Computational notebook: mutants of a nanobody against an RrmJ/FtsJ-annotated protein

The target was a protein annotated as ribosomal RNA methyltransferase RrmJ/FtsJ, from an unclassified Desulfotomaculum; the sequence may be one domain of it. The binder was a nanobody of 120 residues. Residues of both were numbered sequentially along the chain shown, not by an antibody scheme.

Target sequence: MINIFLDDLREPPEDFVLVKTVEECIEKLKNNQVDILSLDYDLGNGQLTGYDLVKWLVSNHLYPNVIILHSMSRSGRESMLALLEANKPGRVRVLNRGRVY

Starting binder sequence: DVQLVESGGGLVQPGGSLRLSCAASGDVNEDSVLGWYRQAPGKQRELVATIYRTVYKEYADSVKGRFTISRDNAKNTVYLQMNSLRPEDTAVYYCNAEVMITSSRFQPYWGQGTLVTVSS

Predicted complex (target, then binder):
């Protein structure tokens, strides 16, 4: 299994594979078993967002074991969380990092 | 049903090192988020570091490169290695556990705190 960090600016945690776009993230999800997927919302001008990635997960029924919402955008995290909670299997754990006070 | 016991605080000179430990008991497991927060006199409690499992680590900007969080799941213990300590690191350090109650919700628990004083 691999861990994926989707972010266009930040360095990944140790033992995470960095992807910078939704398209790169989808490629990794299709070709690997994924344990932890950590998502930013805003991926730069002209790019699909972390929300678009979550829509893809829902539409394709391809979930990692754990999803971390690491974006600093409160509205972005809340929209991704709401979509995940409405659709994900119970086995999929979601960590909402909106507890950063 | 969750108890967190911190140790390792003390008095240290600037540039020195300390290692904090927090022994967790009860319903803390590998899916729990463990962390360290600190509160200086007259200030609000602030995040220092968190760890999920053994690999997903987050640090406050003020401590990056100087502090390292780690955990030992067999001992149910989280550590904070604090290097290159500065007077502004003086605070009571609190252990925190976020215990999963649903697949997307967590219950927080706090230790009693351990004092770290960085002074000449």

Structures and outcomes alike were computed; nothing here has been tested at the bench.

In the starting model, all three binder loops reached the target. In CDR2, Tyr52 lay against target Ile36, Val66 and Leu95, while Tyr56 sat among target Pro13, Phe16 and Ile68 and hydrogen-bonded to Ser38. Around them ran a charged rim: binder Asp31 with target Arg93, Arg53 with Asp35, Glu58 with Arg97, and Glu98 with Arg99. Thr50 hydrogen-bonded to target Arg97. In CDR3, Met100 covered Arg93 and Phe106 covered Leu95. Ser103 hydrogen-bonded to target Lys88, touched Arg93 and paired backbone to backbone with Val94, and Ser104 hydrogen-bonded to Glu85. Each mutant below was made from the running best, which at first was this design.

1. The first mutant carried valine in place of Ile101, in CDR3. It was predicted to leave binding about unchanged, so the running best stayed as it was. Ile101 had no steady contact with the target, and neither did the valine. Swapping one greasy side chain for a slightly smaller one probably mattered little where nothing was being touched.

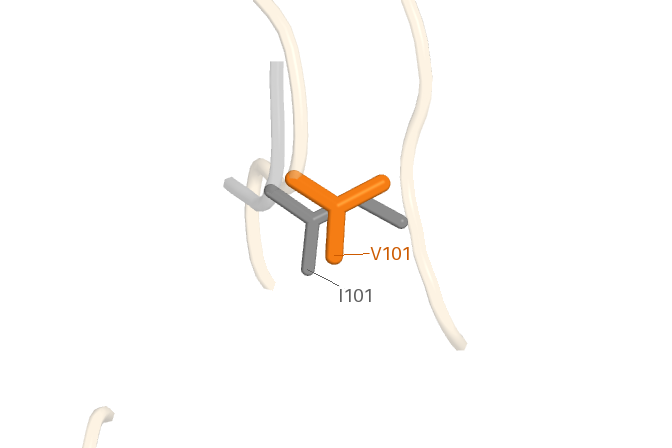
Valine in place of binder Ile101, with the old side chain in gray and the new one in orange; no target residue (these are drawn in blue) is close enough to appear. Dashes in these pictures mark polar contacts in a single prediction; the text goes by what most predictions agree on, which may be fewer bonds.

2. Next came tryptophan in place of Tyr52, in CDR2. The mutation was predicted to weaken binding greatly and was not kept. Tyr52 had rested on target Ile36, Val66 and Leu95. With tryptophan the model gave no reliable placement, so its new contacts cannot be read. The larger side chain may simply have been too big for the space.

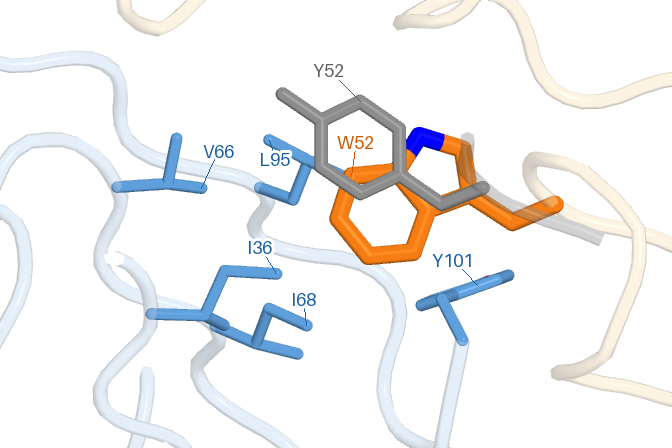
Tryptophan in place of binder Tyr52, with target Ile36, Val66, Ile68, Leu95 and Tyr101.

3. Methionine in place of Ser103, in CDR3, was predicted to weaken binding, and the mutant was set aside. The backbone pairing with target Val94 survived, but the hydrogen bond to Lys88 and the contact with Arg93 were gone. Elsewhere, Thr50 lost its hydrogen bond to target Arg97 and Ser104 its packing against Glu85, while Val33 gained contact with Arg97. Methionine's side chain cannot replace serine's hydrogen bond, which probably contributed.

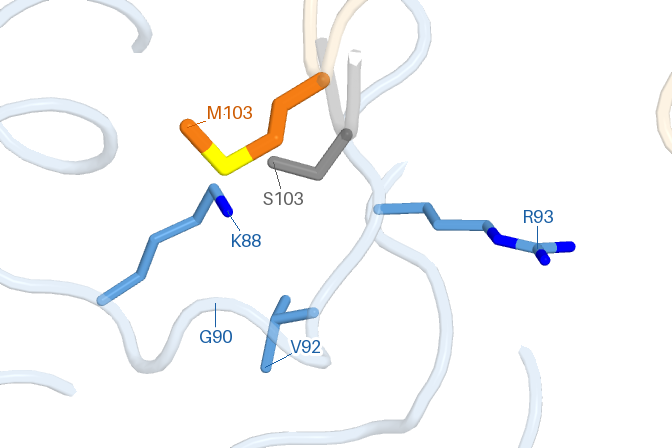
Methionine in place of binder Ser103, with target Lys88, Gly90, Val92 and Arg93.

4. The same position was then given tryptophan in place of Ser103. This mutant was predicted to weaken binding greatly, and the running best did not change. Serine's contacts were those described above; for tryptophan the model offered no trustworthy pose. A likely reason is bulk, since one of the smallest side chains was exchanged for the largest.

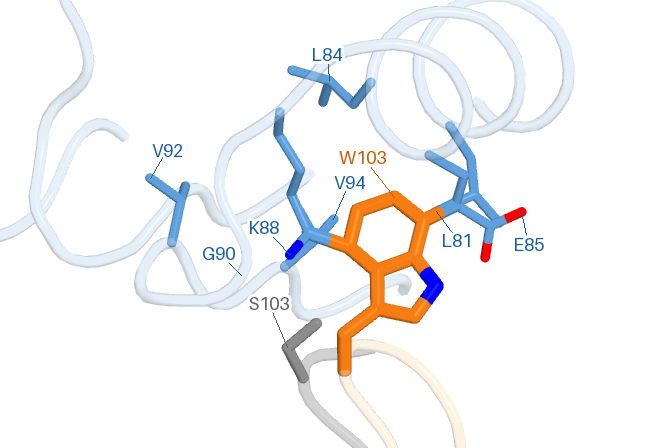
Tryptophan in place of binder Ser103, with target Leu81, Leu84, Glu85, Lys88, Gly90, Val92 and Val94.

5. Leucine in place of Tyr56, in CDR2, was predicted to make little difference to binding, and the starting design remained the running best. Leucine kept contact with target Pro13 and Phe16 and reached Tyr101, but left Ile68 and lost the hydrogen bond to Ser38. The whole pose shifted: the salt bridges from Arg53 to Asp35 and from Glu98 to Arg99 disappeared, as did Thr50's hydrogen bond to Arg97. In exchange, Val33 met Arg97, Met100 met Leu95, and Ser103 hydrogen-bonded to Glu85. These gains may have offset the losses.

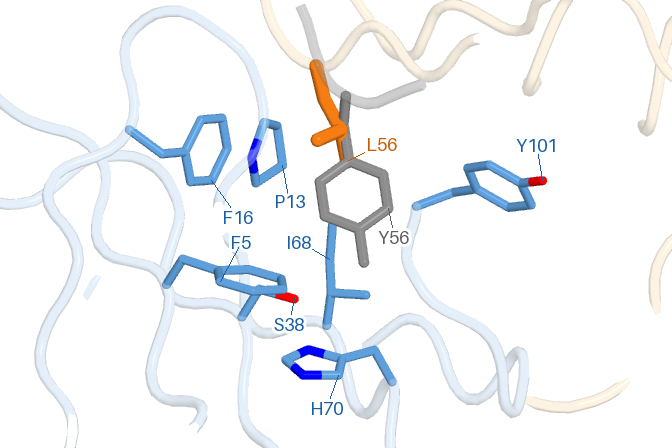
Leucine in place of binder Tyr56, with target Phe5, Pro13, Phe16, Ser38, Ile68, His70 and Tyr101.

6. Arginine in place of Tyr56 was predicted to weaken binding greatly, and it was not carried forward. Tyrosine had sat among target Pro13, Phe16 and Ile68, with Ser38 as a hydrogen-bonding partner. Arginine had no dependable modelled position. Its positive charge was probably a poor match for such greasy surroundings.

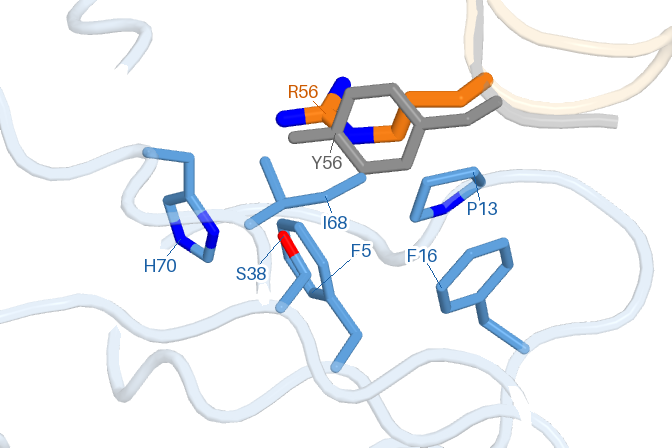
Arginine in place of binder Tyr56, with target Phe5, Pro13, Phe16, Ser38, Ile68 and His70.

7. Glutamate in place of Val55, in CDR2, was likewise predicted to weaken binding greatly, leaving the running best untouched. Val55 had made only light contact with target Asn3, Pro13, Glu14, Asp15, Phe16 and Ile36. The mutant's pose was too uncertain to interpret. Bringing a negative charge near Glu14 and Asp15, both also negative, probably caused repulsion.

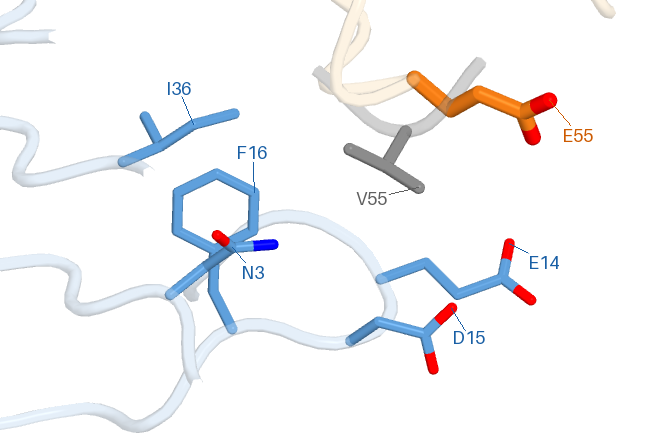
Glutamate in place of binder Val55, laid onto the earlier design's pose, with target Asn3, Glu14, Asp15, Phe16 and Ile36.

8. Methionine in place of Phe106, in CDR3, was predicted to strengthen binding, and this mutant became the running best. Both side chains lay against target Leu95, so the direct contact hardly explains the gain. Other contacts appeared around it: framework residue Leu47 against target Arg99, Tyr52 against Ile68, and Met100 against Leu95. Perhaps the flexible, still greasy methionine let its neighbours settle more closely.

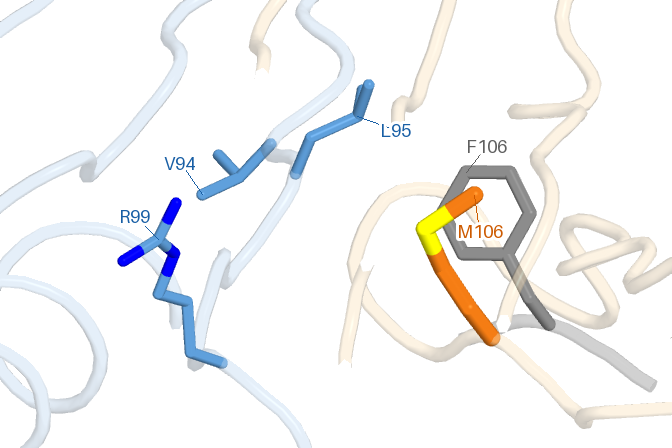
Methionine in place of binder Phe106, with target Val94, Leu95 and Arg99.

9. With Met106 in place, lysine was put in place of Tyr52. The mutant was predicted to weaken binding greatly and was dropped. Tyr52 now touched target Ile36, Val66, Ile68 and Leu95, all of them greasy. Lysine could not be placed with confidence. A charged side chain probably paid a high price for entering that patch.

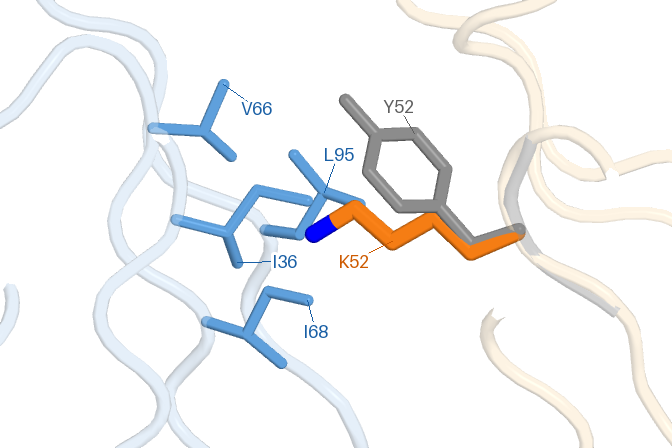
Lysine in place of binder Tyr52, laid onto the earlier design's pose, with target Ile36, Val66, Ile68 and Leu95.

10. Histidine in place of Ser103 was predicted to weaken binding greatly, and the running best was retained. Histidine preserved the backbone pairing with target Val94, but gave up the hydrogen bond to Lys88 for one to the backbone of Gly90, which it also packed against. Leu47 lost Arg99, and Met106 lost Leu95. The new hydrogen bond evidently did not compensate; the larger ring may have disturbed the surrounding fit.

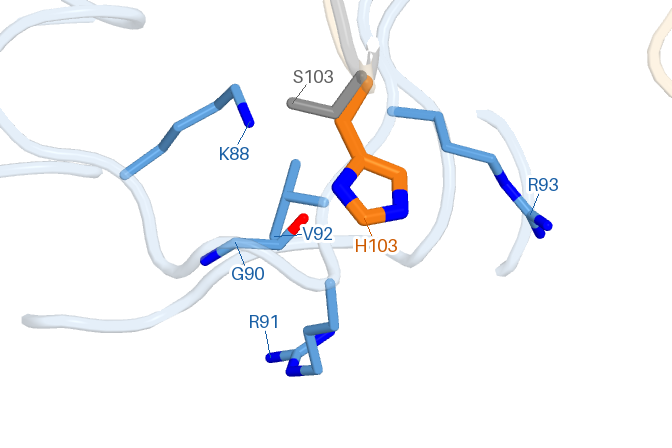
Histidine in place of binder Ser103, with target Lys88, Gly90, Arg91, Val92 and Arg93.

11. Lysine in place of Thr50, in CDR2, was predicted to weaken binding and was not adopted. Threonine's hydrogen bond to target Arg97 vanished, and lysine found no steady partner. Contacts from Leu47 to Arg99, from Tyr52 to Ile68 and from Tyr56 to Ser38 were lost too. Like charges probably kept the lysine away from Arg97.

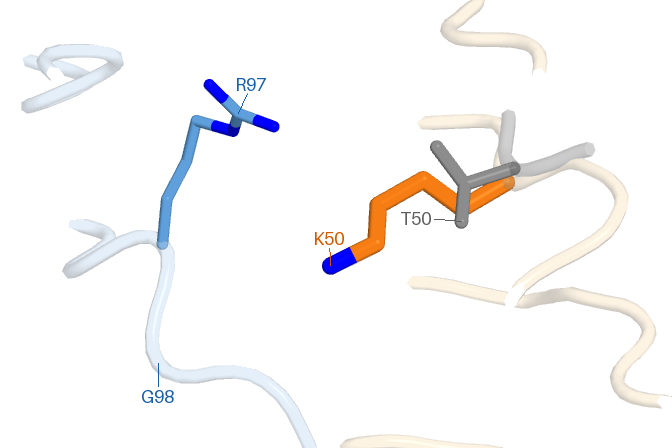
Lysine in place of binder Thr50, with target Arg97 and Gly98.

12. Lysine in place of Arg105, in CDR3, was predicted to have almost no effect on binding, so the Met106 design stood. Arginine had formed a salt bridge with target Glu85; lysine only grazed that residue. Keeping the positive charge near the glutamate may have been enough to hold the prediction level.

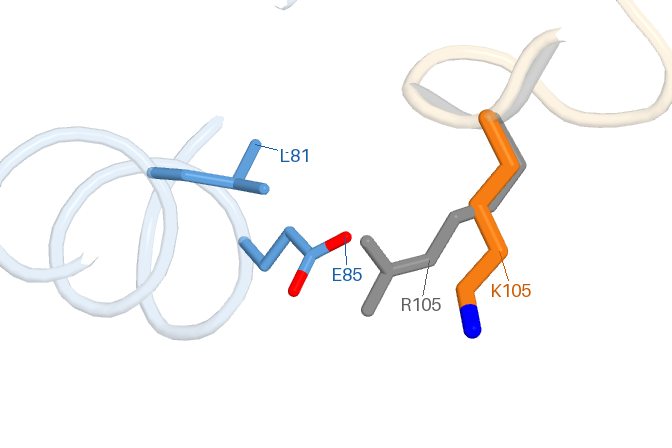
Lysine in place of binder Arg105, with target Leu81 and Glu85.

13. Tryptophan in place of Val33, in CDR1, was predicted to weaken binding greatly, and it was rejected. Valine had made only slight contact with target Leu95 and Arg97, whereas tryptophan packed against Ile68 and Arg97. Yet Leu47 lost Arg99, Met100 lost Arg93, and Ser103 exchanged its hydrogen bond to Lys88 for one to Glu85. The bulky ring probably gained its own contacts at its neighbours' expense.

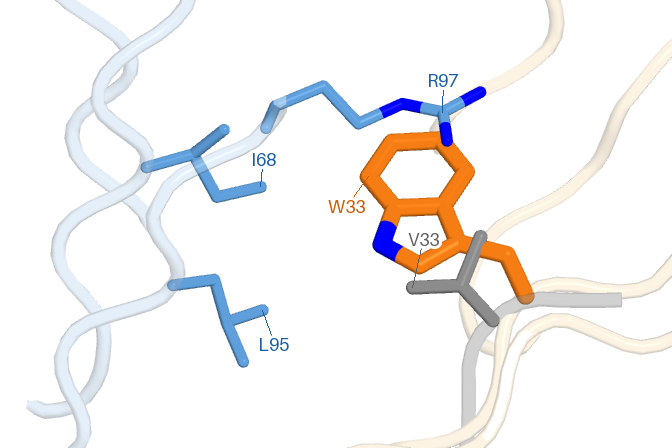
Tryptophan in place of binder Val33, with target Ile68, Leu95 and Arg97.

14. Tyrosine in place of Met100, in CDR3, was predicted to strengthen binding, and it replaced the Met106 design as the running best while keeping that mutation. Methionine had covered target Arg93 and Leu95. Tyrosine covered Arg93 and Val94, and its side chain hydrogen-bonded to the backbone of Val94. Val33 gained Leu95 and Ser104 gained Val94; Asp31 no longer packed on Arg93, Tyr52 lost Ile36, and Arg53 moved out of its like-charge closeness to Arg93. An aromatic ring probably suited this surface better.

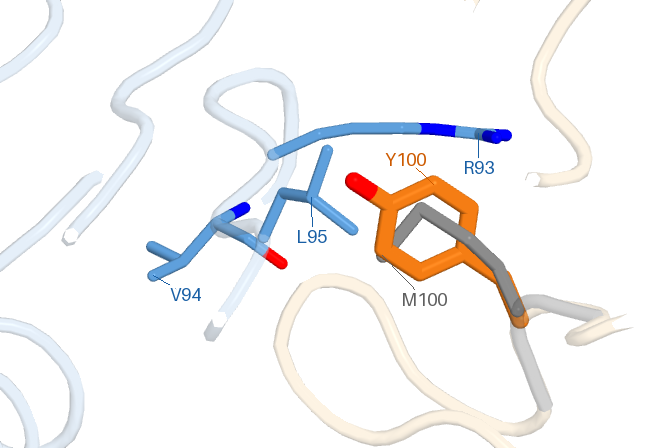
Tyrosine in place of binder Met100, with target Arg93, Val94 and Leu95.

15. Phenylalanine in place of Tyr100 tested the new residue, and was predicted to bind about as well; the tyrosine version stayed the running best. The hydrogen bond to the backbone of target Val94 was lost, but the ring still covered Arg93 and Val94 and added Leu95. Tyr52 regained Ile36 but lost Ile68, Val55 gained Phe16, and Met106 lost Leu95. The aromatic ring thus seemed to matter more than the hydrogen bond.

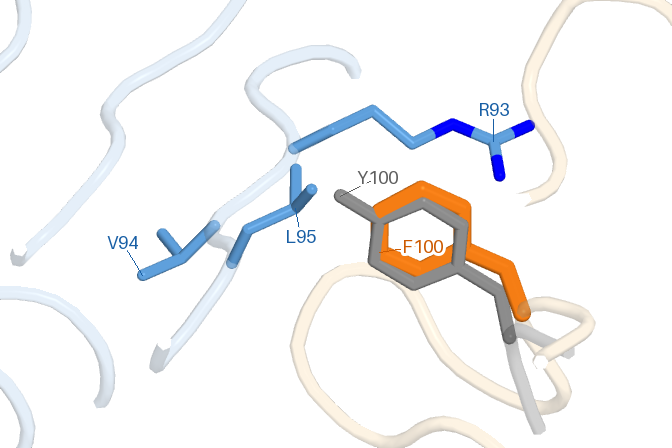
Phenylalanine in place of binder Tyr100, with target Arg93, Val94 and Leu95.

16. Glutamine in place of Ser103 was predicted to weaken binding greatly, and the running best held. Both the hydrogen bond to target Lys88 and the backbone pairing with Val94 were lost, leaving contact with Gly90. Tyr100 moved from Val94 to Leu95, Ser104 lost Val94, and Tyr52 lost Ile68. Although polar like serine, glutamine is longer, and that extra length probably displaced the loop.

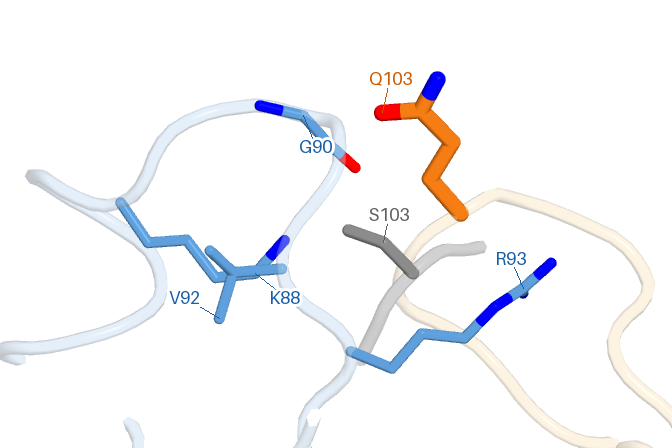
Glutamine in place of binder Ser103, with target Lys88, Gly90, Val92 and Arg93.

17. Arginine in place of Tyr56 was tried again, now beside Met106 and Tyr100. It was predicted to weaken binding and was not kept. This time it had a readable pose, still against target Pro13, Phe16 and Ile68, but without the hydrogen bond to Ser38. Since leucine had also lost that bond at little predicted cost, the charge among greasy residues is the likelier problem.

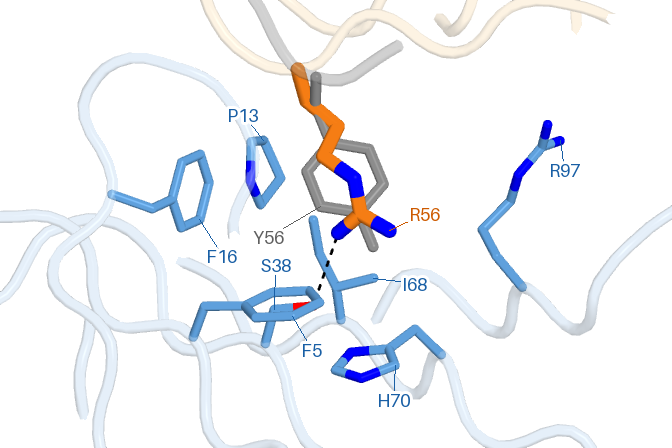
Arginine in place of binder Tyr56, with target Phe5, Pro13, Phe16, Ser38, Ile68, His70 and Arg97.

18. Histidine in place of Tyr56 was also predicted to weaken binding, and the running best stayed put. Histidine touched only target Ile68, losing Pro13, Phe16 and the hydrogen bond to Ser38. Glu98 gained a salt bridge with Arg97, which did not make up the difference. The smaller, more polar ring probably filled the greasy site less well.

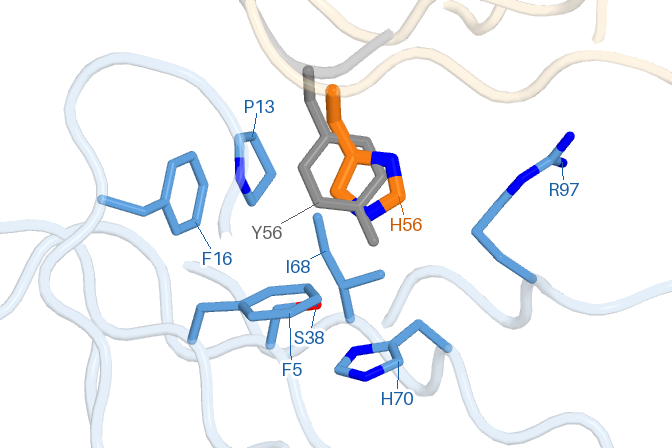
Histidine in place of binder Tyr56, with target Phe5, Pro13, Phe16, Ser38, Ile68, His70 and Arg97.

The overall best was therefore the mutant with methionine at 106 and tyrosine at 100. It was predicted to bind much more strongly than the starting design, though its modelled interface carried only moderate confidence.

Final binder sequence: DVQLVESGGGLVQPGGSLRLSCAASGDVNEDSVLGWYRQAPGKQRELVATIYRTVYKEYADSVKGRFTISRDNAKNTVYLQMNSLRPEDTAVYYCNAEVYITSSRMQPYWGQGTLVTVSS

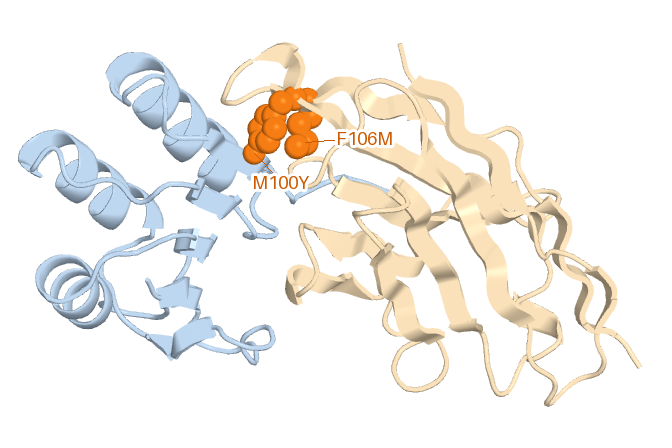
The whole final complex, with the target in pale blue, the binder in pale orange and the side chains that differ from the start as orange spheres.

What this target wants from a binder, as far as the predictions go, is a greasy, aromatic centre with a charged rim. At position 52 they favor tyrosine against target Val66, Ile68 and Leu95, over either tryptophan or lysine. At 56 they favor a neutral side chain that fills the site by Pro13, Phe16 and Ile68: tyrosine did well, leucine held level in the starting design, and arginine and histidine fell behind. At 100 an aromatic ring over Arg93 and Val94 was favored, with or without the hydroxyl. At 106 methionine was preferred to phenylalanine, for reasons the contacts only partly show.

Position 103 favored small serine, with its hydrogen bond to Lys88; all four larger replacements lost out. The predictions also favor threonine over lysine at 50, near Arg97, and advise against bulk at 33 or negative charge at 55, near Glu14 and Asp15. At 105, either positive residue served beside Glu85. The acidic binder residues Asp31, Glu58 and Glu98 face target arginines, and Arg53 faces Asp35; these pairings look sensible by charge, but no mutation tested them directly.